Biochemist: The target is the lipoprotein insertase outer membrane protein LolB from Leptothrix ochracea: MSASPVFSRRDLVGAALAATLFSGCATPPPSITKITSGRMAMQVVNDASRSFNADFELQGSADRGQLLLSGMLGTRLAQATWTPTRVTLSTGSEQHTFQSLDHMALAVFGESIPLTALFDWIEGRPWPQAASEALPDKTPGFQQMGWTIDLQRLNEGRILAQRAAATAANTDAGLAHPELRLRIRLDRP

The starting binder is a nanobody, numbered sequentially along its chain: DVQLVESGGGLVQAGGSLRLSCAASGFTLSYYDMYWGRQAPGKGREWVSGIIKIDGTTAYASSVKGRFTISRDNAKNTLYLQMNNLKPEDTALYYCVKDGIDDSDDDPWSDEFYYWGQGTQVTVSS

Modelled complex:
Amino acid sequence: MSASPVFSRRDLVGAALAATLFSGCATPPPSITKITSGRMAMQVVNDASRSFNADFELQGSADRGQLLLSGMLGTRLAQATWTPTRVTLSTGSEQHTFQSLDHMALAVFGESIPLTALFDWIEGRPWPQAASEALPDKTPGFQQMGWTIDLQRLNEGRILAQRAAATAANTDAGLAHPELRLRIRLDRP
Amino acid sequence: DVQLVESGGGLVQAGGSLRLSCAASGFTLSYYDMYWGRQAPGKGREWVSGIIKIDGTTAYASSVKGRFTISRDNAKNTLYLQMNNLKPEDTALYYCVKDGIDDSDDDPWSDEFYYWGQGTQVTVSS
């Protein structure tokens, strides 16, 4: 009985390894798996029903990973998991499957949000598979895929991503869209 | 504009009950996660209970679970906290709290993710 807590502390290194063990792998994963956590707010300007504010925990990469969104008091709001071929979103007791992260974003938010690029944006860099442009006046950040990524407070763990509103005439798809604002505060700058 | 008006606080003996109300105006309550928070004398603010917008799932701090019940009436735009079996430790200023970003916020770098009401005092005597 009393030896289990000390042994459990060494087995805590395997909490991420325990998830690996449940995958049937006898080999432990690489010794360091980055977990990015903090608080995020997605604002659909003038549409509070599609806006949200949550604690987040992001793990993995655009190809394979997990996003956990939590409210206060630890309430699970949503969990997304994905592999190269499958995206699963769990909300409450419901579960939905999508072909990609971007398909999930469109279904959930009603907006084309490039979630695959978010993994590079939270690291302070443009997504490598699309062109980017520097911000004016040497402001830290970039523009990419119709978004402006402001990194001037990245050393404080803060990232601001904005997509301006557009009329149908001003979009490639011929569809109007609202202004979006994504504010991120990382737990560790 | 956005207002949260708490009522229903007061002085009550230990073991008693109170029901707090929060009349919300300037926004649709069901579009936001809503919370009750409290601040005891000389202490920091703490979360008490929450109800999420998506499906109405509720959560409680361990210190109040089983004694307090959060609910909402979306037709009346009102949030409630039923407090039973009150203890002296529950003495605090109780706040209705709206989750979400205020569209009128000029500061895109704001850390303010919550709007807190004025609060209603609950005092539980031993």
């Amino acid at each position: 009985m009393s030896a289990s807590p000390v042994f459990s502390r060494r087995d805590l290194v395997g909490a991420a390894l325990a998830a690996t063990l449940f995958s049937g792998c006898a080999t432990p994963p690489p010794s360091i798996t980055k977990i990015t956590s903090g608080r995020m707010a997605m604002q659909v300007v003038n549409d509070a029903s599609r806006s949200f504010n949550a604690d987040f925990e992001l793990q993995g990469s655009a190809d394979r990973g997990q996003l956990l969104l939590s409210g206060m008091l630890g309430t699970r709001l949503a969990q997304a998991t994905w592999t190269p071929t499958r995206v699963t979103l769990s909300t409450g007791s419901e579960q939905h499957t999508f072909q990609s992260l971007d398909h999930m974003a469109l279904a959930v938010f009603g907006e084309s949000i490039p979630l695959t690029a978010l993994f590079d944006w939270i690291e302070g860099r443009p997504w490598p598979q699309a062109a980017s442009e520097a911000l004016p006046d040497k402001t830290p950040g970039f523009q990419q895929m119709g978004w402006t990524i402001d990194l001037q407070r990245l050393n404080e763990g803060r990232i601001l991503a904005q997509r301006a509103a557009a009329t149908a005439a001003n979009t490639d798809a011929g569809l109007a869209h609202p202004e979006l604002r994504l504010r991120i505060r990382l737990d560790r700058p | 504009d956005v207002q949260l008006v708490e009522s229903g606080g007061g002085l009550v003996q230990a073991g008693g009950s109170l029901r707090l109300s929060c009349a919300a105006s300037g926004f649709t309550l069901s579009y936001y996660d809503m919370y009750w928070g409290r601040q005891a004398p000389g202490k920091g603010r703490e979360w008490v209970s929450g109800i999420i917008k998506i499906d109405g799932t509720t959560a409680y701090a361990s210190s109040v679970k089983g004694r307090f019940t959060i609910s909402r009436d979306n037709a009346k735009n009102t949030l409630y906290l039923q407090m039973n079996n009150l203890k002296p430790e529950d003495t605090a200023l109780y706040y209705c709290v709206k989750d979400g970003i205020d569209d009128s916020d000029d500061d895109p770098w704001s850390d303010e993710f919550y709007y807190w009401g004025q609060g209603t005092q609950v005092t539980v005597s031993s």

Structural biologist: All the structures and binding effects we discuss are computed predictions, not laboratory measurements.

Biochemist: Does the first variant, with Y32L, R53K's reverse K53R, and F113W, bind more tightly than the starting design?

Structural biologist: Yes, it is predicted to bind far more tightly, and becomes our reference, the design we build on. In CDR3, Trp113 keeps phenylalanine's contacts with target Arg39, Ala41 and Asn53 and adds Met40 and Arg183. Binder Leu32 loosens the packing on target Ala48, and binder Arg53 loses lysine's hydrogen bond to the target's Ser51 backbone. The larger ring may help, but the three replacements share the credit.

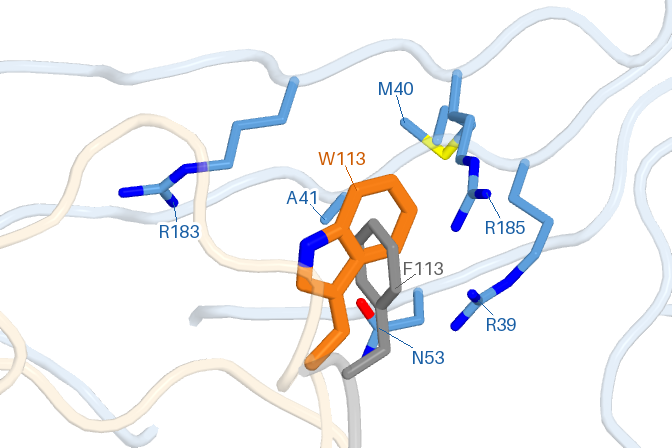
F113W near target Arg39, Met40, Ala41, Asn53 and Arg183, with the old side chain gray, the new one orange and target residues blue. In every panel, a dashed line is a polar contact in that particular model; the text goes by what most predictions agree on, which may be fewer bonds.

Biochemist: Is L32Q with R53K expected to enhance or reduce affinity?

Structural biologist: It is expected to reduce it. Binder Gln32 gains a hydrogen bond to the target's Ala48 backbone, while Lys53, like the arginine, only grazes the target. These contacts don't explain the decline.

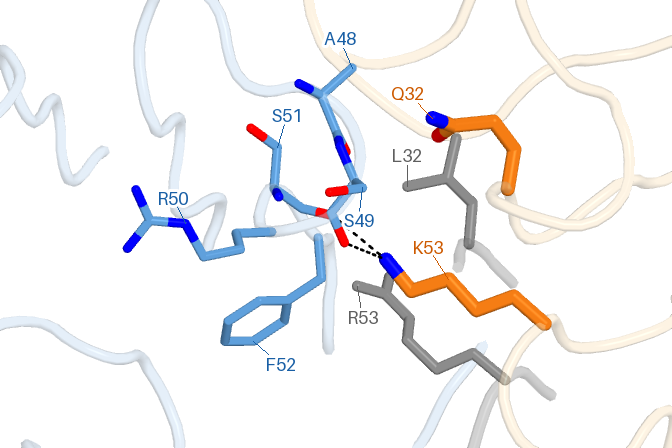
R53K and L32Q beside target Ala48, Ser49 and Ser51.

Biochemist: Would swapping the reference for the Y35H, W109L variant improve our hit?

Structural biologist: No, it is a large predicted setback. In the reference, Tyr35 rests on target Met72, while Trp109 lies against target Asp150, Arg153, Arg158 and Leu160. The variant cannot be placed reliably, so lost aromatic packing is only a possible cause.

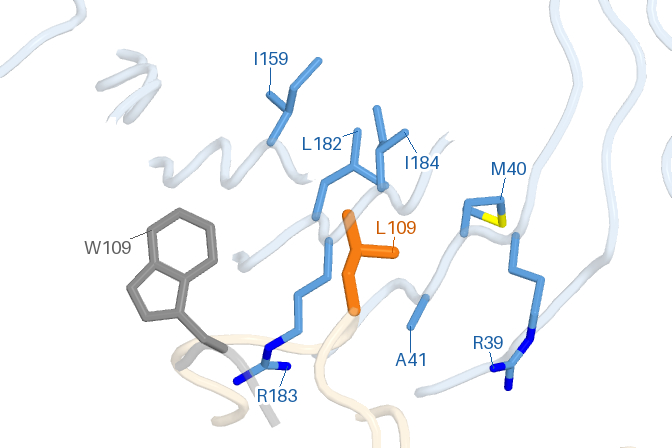
W109L laid onto the earlier design's pose, with target Arg39, Ile159 and Arg183.

Biochemist: True or false: with Y35F, A59N and Y114P, the binder no longer binds as well as the reference.

Structural biologist: True, it is modelled to bind far less well. Binder Phe35 still meets target Met72, and Asn59 contacts Met72 where alanine touched Leu73. Pro114 trades tyrosine's packing against target Asn53 and Met72 for Arg39, and neighbouring Trp113 loses its backbone hydrogen bond to Asn53. Proline may distort this stretch of CDR3.

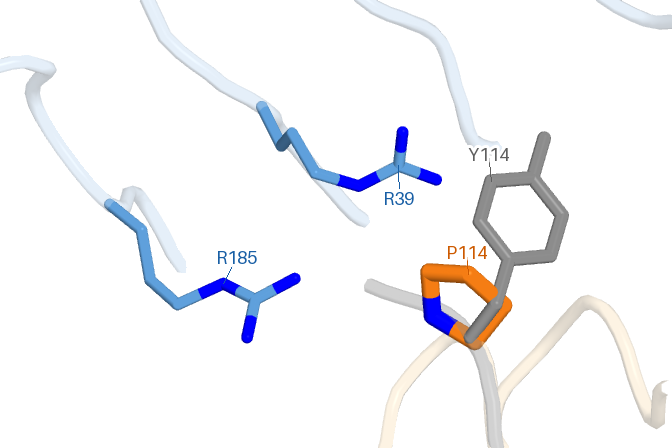
Y114P near target Arg39 and Arg185, with the old binder laid onto the new pose.

Biochemist: Would W109F with W113F count as affinity maturation?

Structural biologist: No, predicted affinity erodes sharply. Binder Phe113 retains tryptophan's contacts, but Phe109 loses both the packing and the backbone hydrogen bond with target Arg158. That points toward position 109 without isolating it.

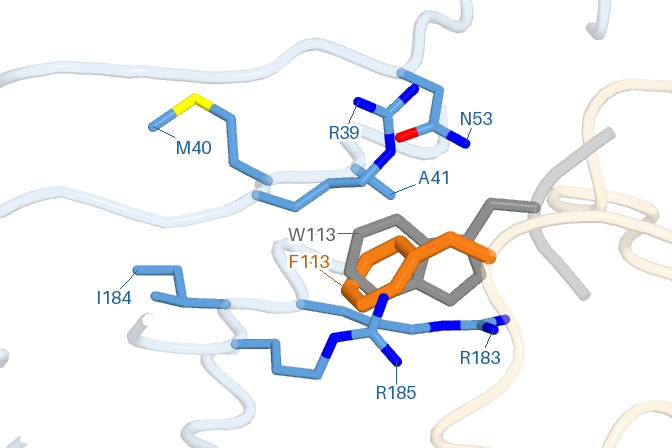
W113F among target Arg39, Met40, Ala41, Asn53 and Arg183.

Biochemist: Does Y35V with T57P improve binding?

Structural biologist: No, computed binding is worse. Binder Val35 still reaches target Met72, while Pro57 loses threonine's faint touch on target Thr75. The binder also shifts, losing packing at target Gln43, Asn53 and Thr75, so the cost may lie in how it sits overall.

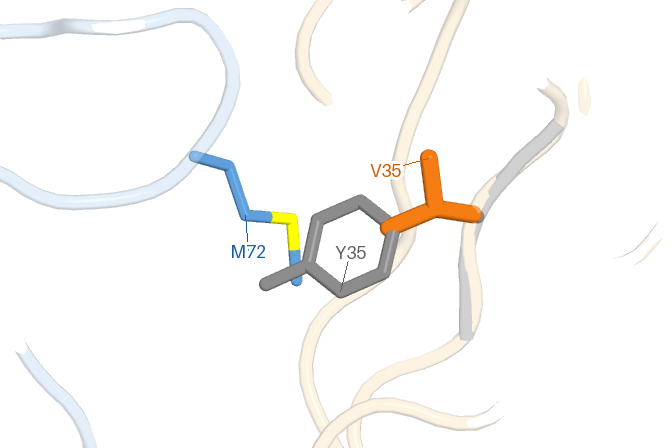
Y35V beside target Met72, with the old binder laid onto the new pose.

Biochemist: Does the D55S, D99R variant bind more tightly than the reference?

Structural biologist: No, predicted binding is much weaker. Binder Ser55 gives up a marginal contact with target Gly92, and Arg99 keeps aspartate's hydrogen bonds to target Asn53. However, binder Tyr114 leaves Asn53, and Pro108 loses its backbone bond to target Arg183. A long, positive side chain may unsettle CDR3 against this arginine-rich surface.

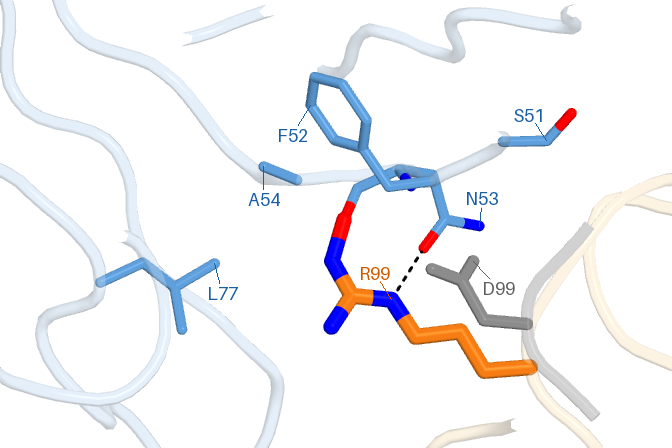
D99R near target Ser51, Phe52 and Asn53.

Biochemist: Should L32F, G100H and I101L together enhance or reduce affinity?

Structural biologist: Neither is expected, so the reference stands. Binder Phe32 settles against target Ala48, and His100, like glycine, only brushes target Asn53. Leu101 loses isoleucine's packing on target Gln43 and Arg183. The gain and loss may cancel, or both may matter little.

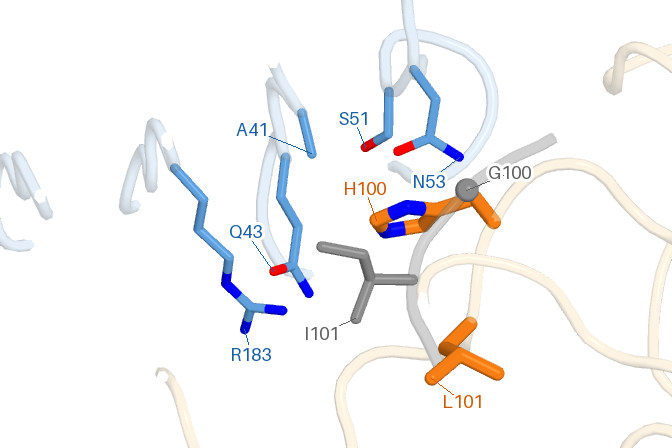
I101L and G100H near target Gln43, Asn53 and Arg183.

Biochemist: Would adopting Y35F, D107P and W109Y improve our hit?

Structural biologist: No, the prediction is a major setback. In the reference, Asp107 only skims target Arg183, whereas Tyr35 covers target Met72 and Trp109 the patch around target Arg158. No dependable pose emerges for the variant, so its contacts are unknown, although Trp109 is again among the residues replaced.

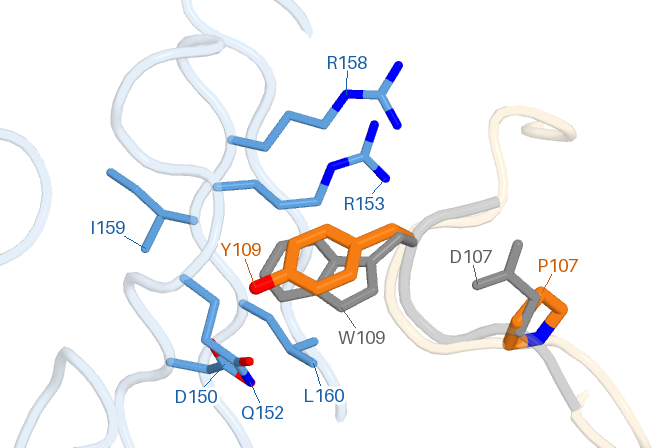
W109Y and D107P with target Asp150, Arg153, Arg158 and Leu160.

Biochemist: True or false: with L32Y and R53K, binding falls short of the reference.

Structural biologist: True, it is predicted to bind less well. Binder Tyr32 regains its packing on target Ala48, and Lys53 its bond to the target's Ser51 backbone, so the contacts don't account for this. Since this round restores two starting residues while keeping Trp113, the binder's Leu32 and Arg53 appear to contribute as a pair.

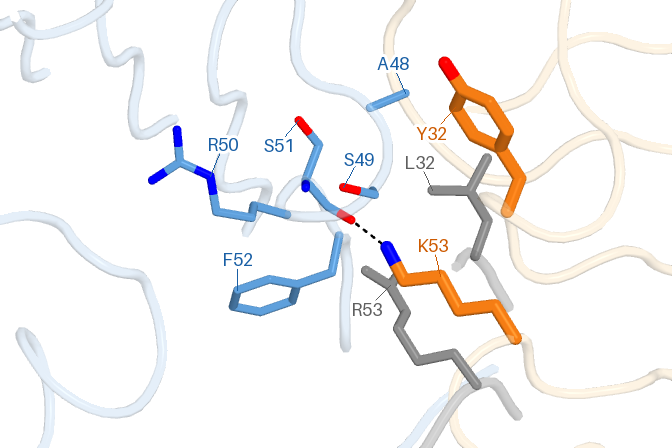
R53K and L32Y alongside target Ala48, Ser49 and Ser51.

Biochemist: Would R53I with D103S mature affinity?

Structural biologist: No, modelled affinity drops. Binder Ile53 loses arginine's light contact with target Ser51 and Phe52. Binder Asp103 hydrogen-bonds to target Gln43 and the Asn46 backbone, whereas Ser103 manages only a backbone bond to Gln43. Serine may be too short to bridge them.

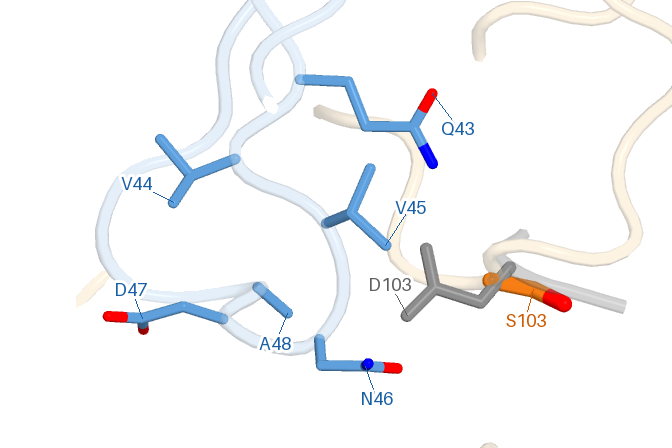
D103S near target Gln43, Val45 and Asn46.

Biochemist: Does G100A with W109D improve binding?

Structural biologist: No, it worsens predicted binding. Binder Ala100 has no stable contact, and Asp109 holds only target Arg153 out of tryptophan's broad patch, while the pose moves. A negative charge near arginines seems a poor substitute for a wide ring that can lie against their side chains.

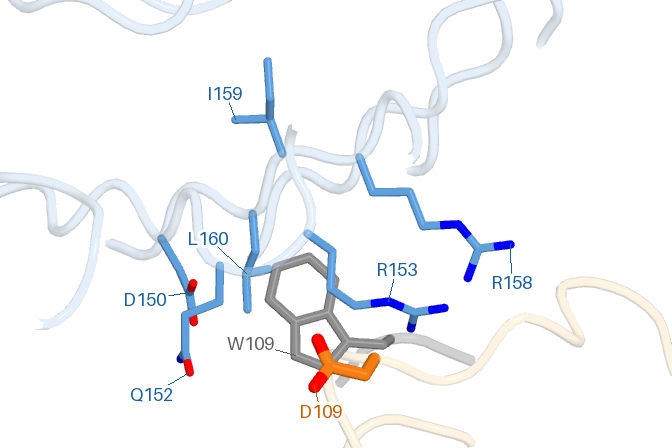
W109D among target Asp150, Arg153, Arg158 and Leu160.

Biochemist: Does the D55H, P108S variant bind more tightly?

Structural biologist: No, computed binding is essentially unchanged, and we keep the reference. Binder His55 loses the slight contact with target Gly92. Ser108 gives up proline's packing on target Leu160 but preserves the backbone bond to Arg183, suggesting that the proline ring is dispensable.

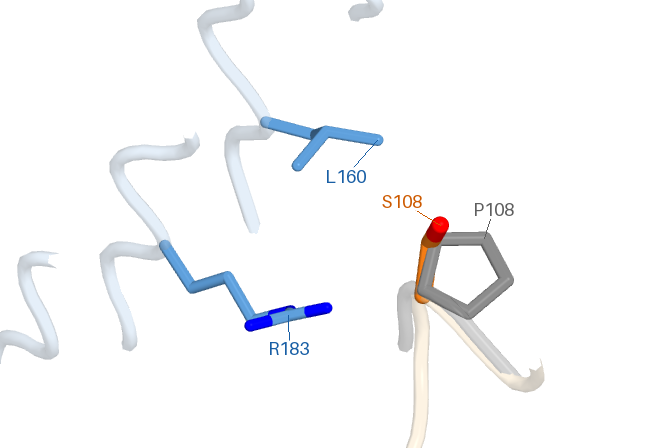
P108S beside target Leu160 and Arg183.

Biochemist: Is R53N with D99E expected to enhance or reduce affinity?

Structural biologist: It is expected to reduce it. Binder position 53 loses its light touch on the target. Binder Glu99 packs against target Phe52 and keeps the bond to the target's Asn53 backbone, but loses aspartate's other contacts with that residue. The extra length may fit poorly, or losing the arginine may be responsible.

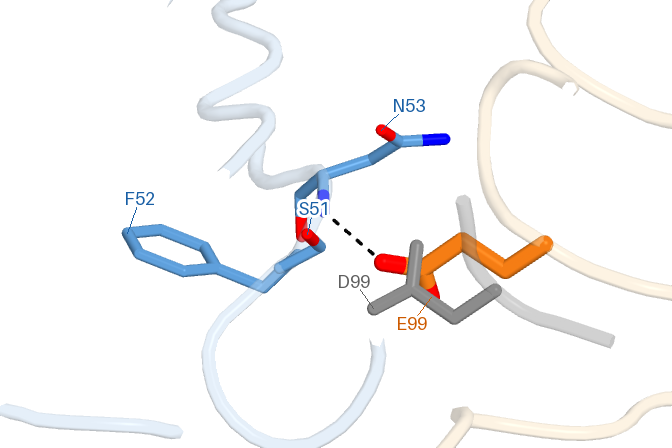
D99E near target Ser51, Phe52 and Asn53.

Biochemist: Would switching to A59L with D111T improve our hit?

Structural biologist: No, it is a severe predicted setback. In the reference, Ala59 sits against target Leu73, and Asp111 forms salt bridges with target Arg158 and Arg185. Threonine lacks that charge and leucine might crowd its site, but there is no trustworthy pose to support either explanation.

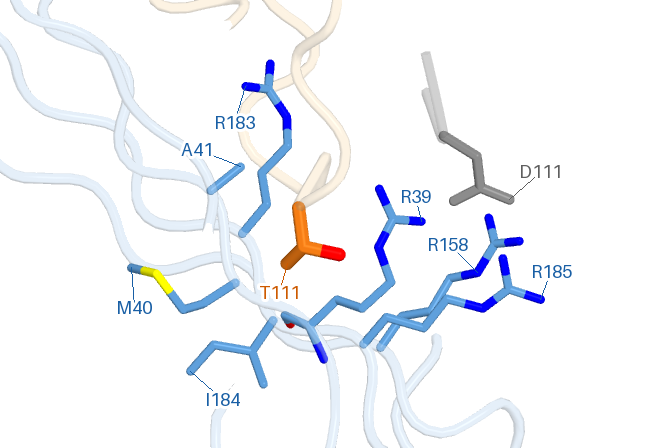
D111T laid onto the earlier design's pose, with target Arg158, Arg183 and Arg185.

Biochemist: True or false: with K98M and G100Y, the binder no longer binds as well as the reference.

Structural biologist: False, it is predicted to bind better, and becomes the new reference. Binder Tyr100 reaches target Ala48, where glycine only grazed Asn53. Binder Tyr114 gains a hydrogen bond to target Asn53, though Ile101 leaves target Arg183. Met98, like the lysine, makes no lasting contact. The added ring plausibly helps, but methionine could also act by shaping the loop.

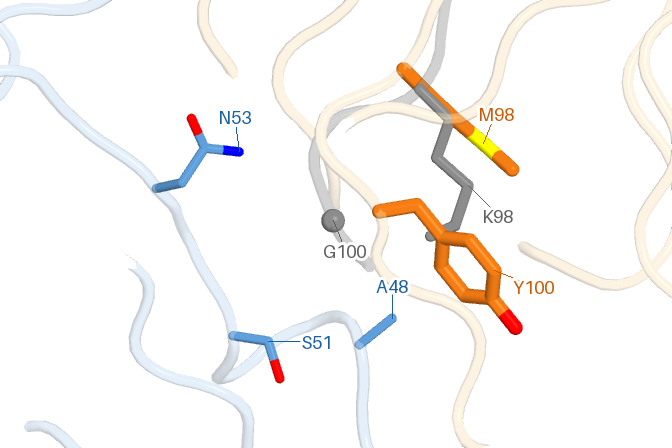
G100Y and K98M with target Ala48, Ser51 and Asn53.

Biochemist: Would T57S with D99A mature affinity from there?

Structural biologist: No, predicted affinity stays flat, so neither replacement is kept. Binder Ser57 loses a faint contact with target Thr75. Ala99 gives up aspartate's hydrogen bonds to target Asn53 and its packing on Phe52, while binder Ile101 regains target Arg183. Those bonds seem less important than they look, at least in this reference.

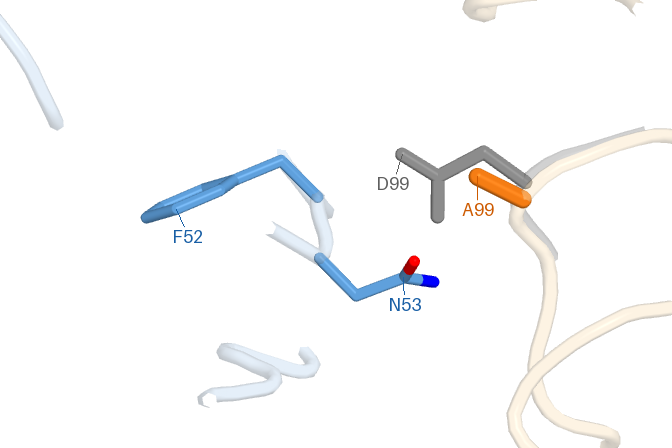
D99A beside target Phe52 and Asn53.

Biochemist: Which design is best overall?

Structural biologist: The one carrying Y32L, K53R, K98M, G100Y and F113W. It has a confidently modelled interface and is predicted to bind far better than the start: DVQLVESGGGLVQAGGSLRLSCAASGFTLSYLDMYWGRQAPGKGREWVSGIIRIDGTTAYASSVKGRFTISRDNAKNTLYLQMNNLKPEDTALYYCVMDYIDDSDDDPWSDEWYYWGQGTQVTVSS

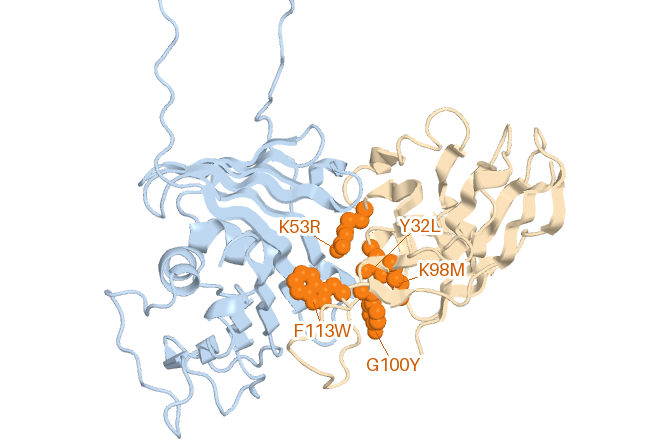
The final complex, with the target pale blue, the binder pale orange and side chains that differ from the start as orange spheres.

Biochemist: What does this target want from a binder?

Structural biologist: The predictions favor a CDR3 that combines broad aromatic rings with well-placed acids. Binder Trp109 covers the patch around target Arg153, Arg158 and Leu160, while Trp113 and Tyr114 meet target Asn53 and its surroundings. Binder Asp111 pairs with target Arg158 and Arg185, and Asp103 bridges target Gln43 and Asn46. Outside that loop, binder Tyr35, Trp47, Ile52 and Ala59 supply nonpolar packing along target Met72 to Leu77. The models also prefer binder Leu32 with Arg53, and Met98 with Tyr100.

They disfavor variants that shrink the binder's Trp109, remove the acid at 103 or 111, lengthen residue 99, replace Tyr35 or Arg53, or put proline at 114. Alanine at 99, leucine at 101 and serine at 108 appear tolerated. Every round combines replacements, so each preference at a single position remains an inference.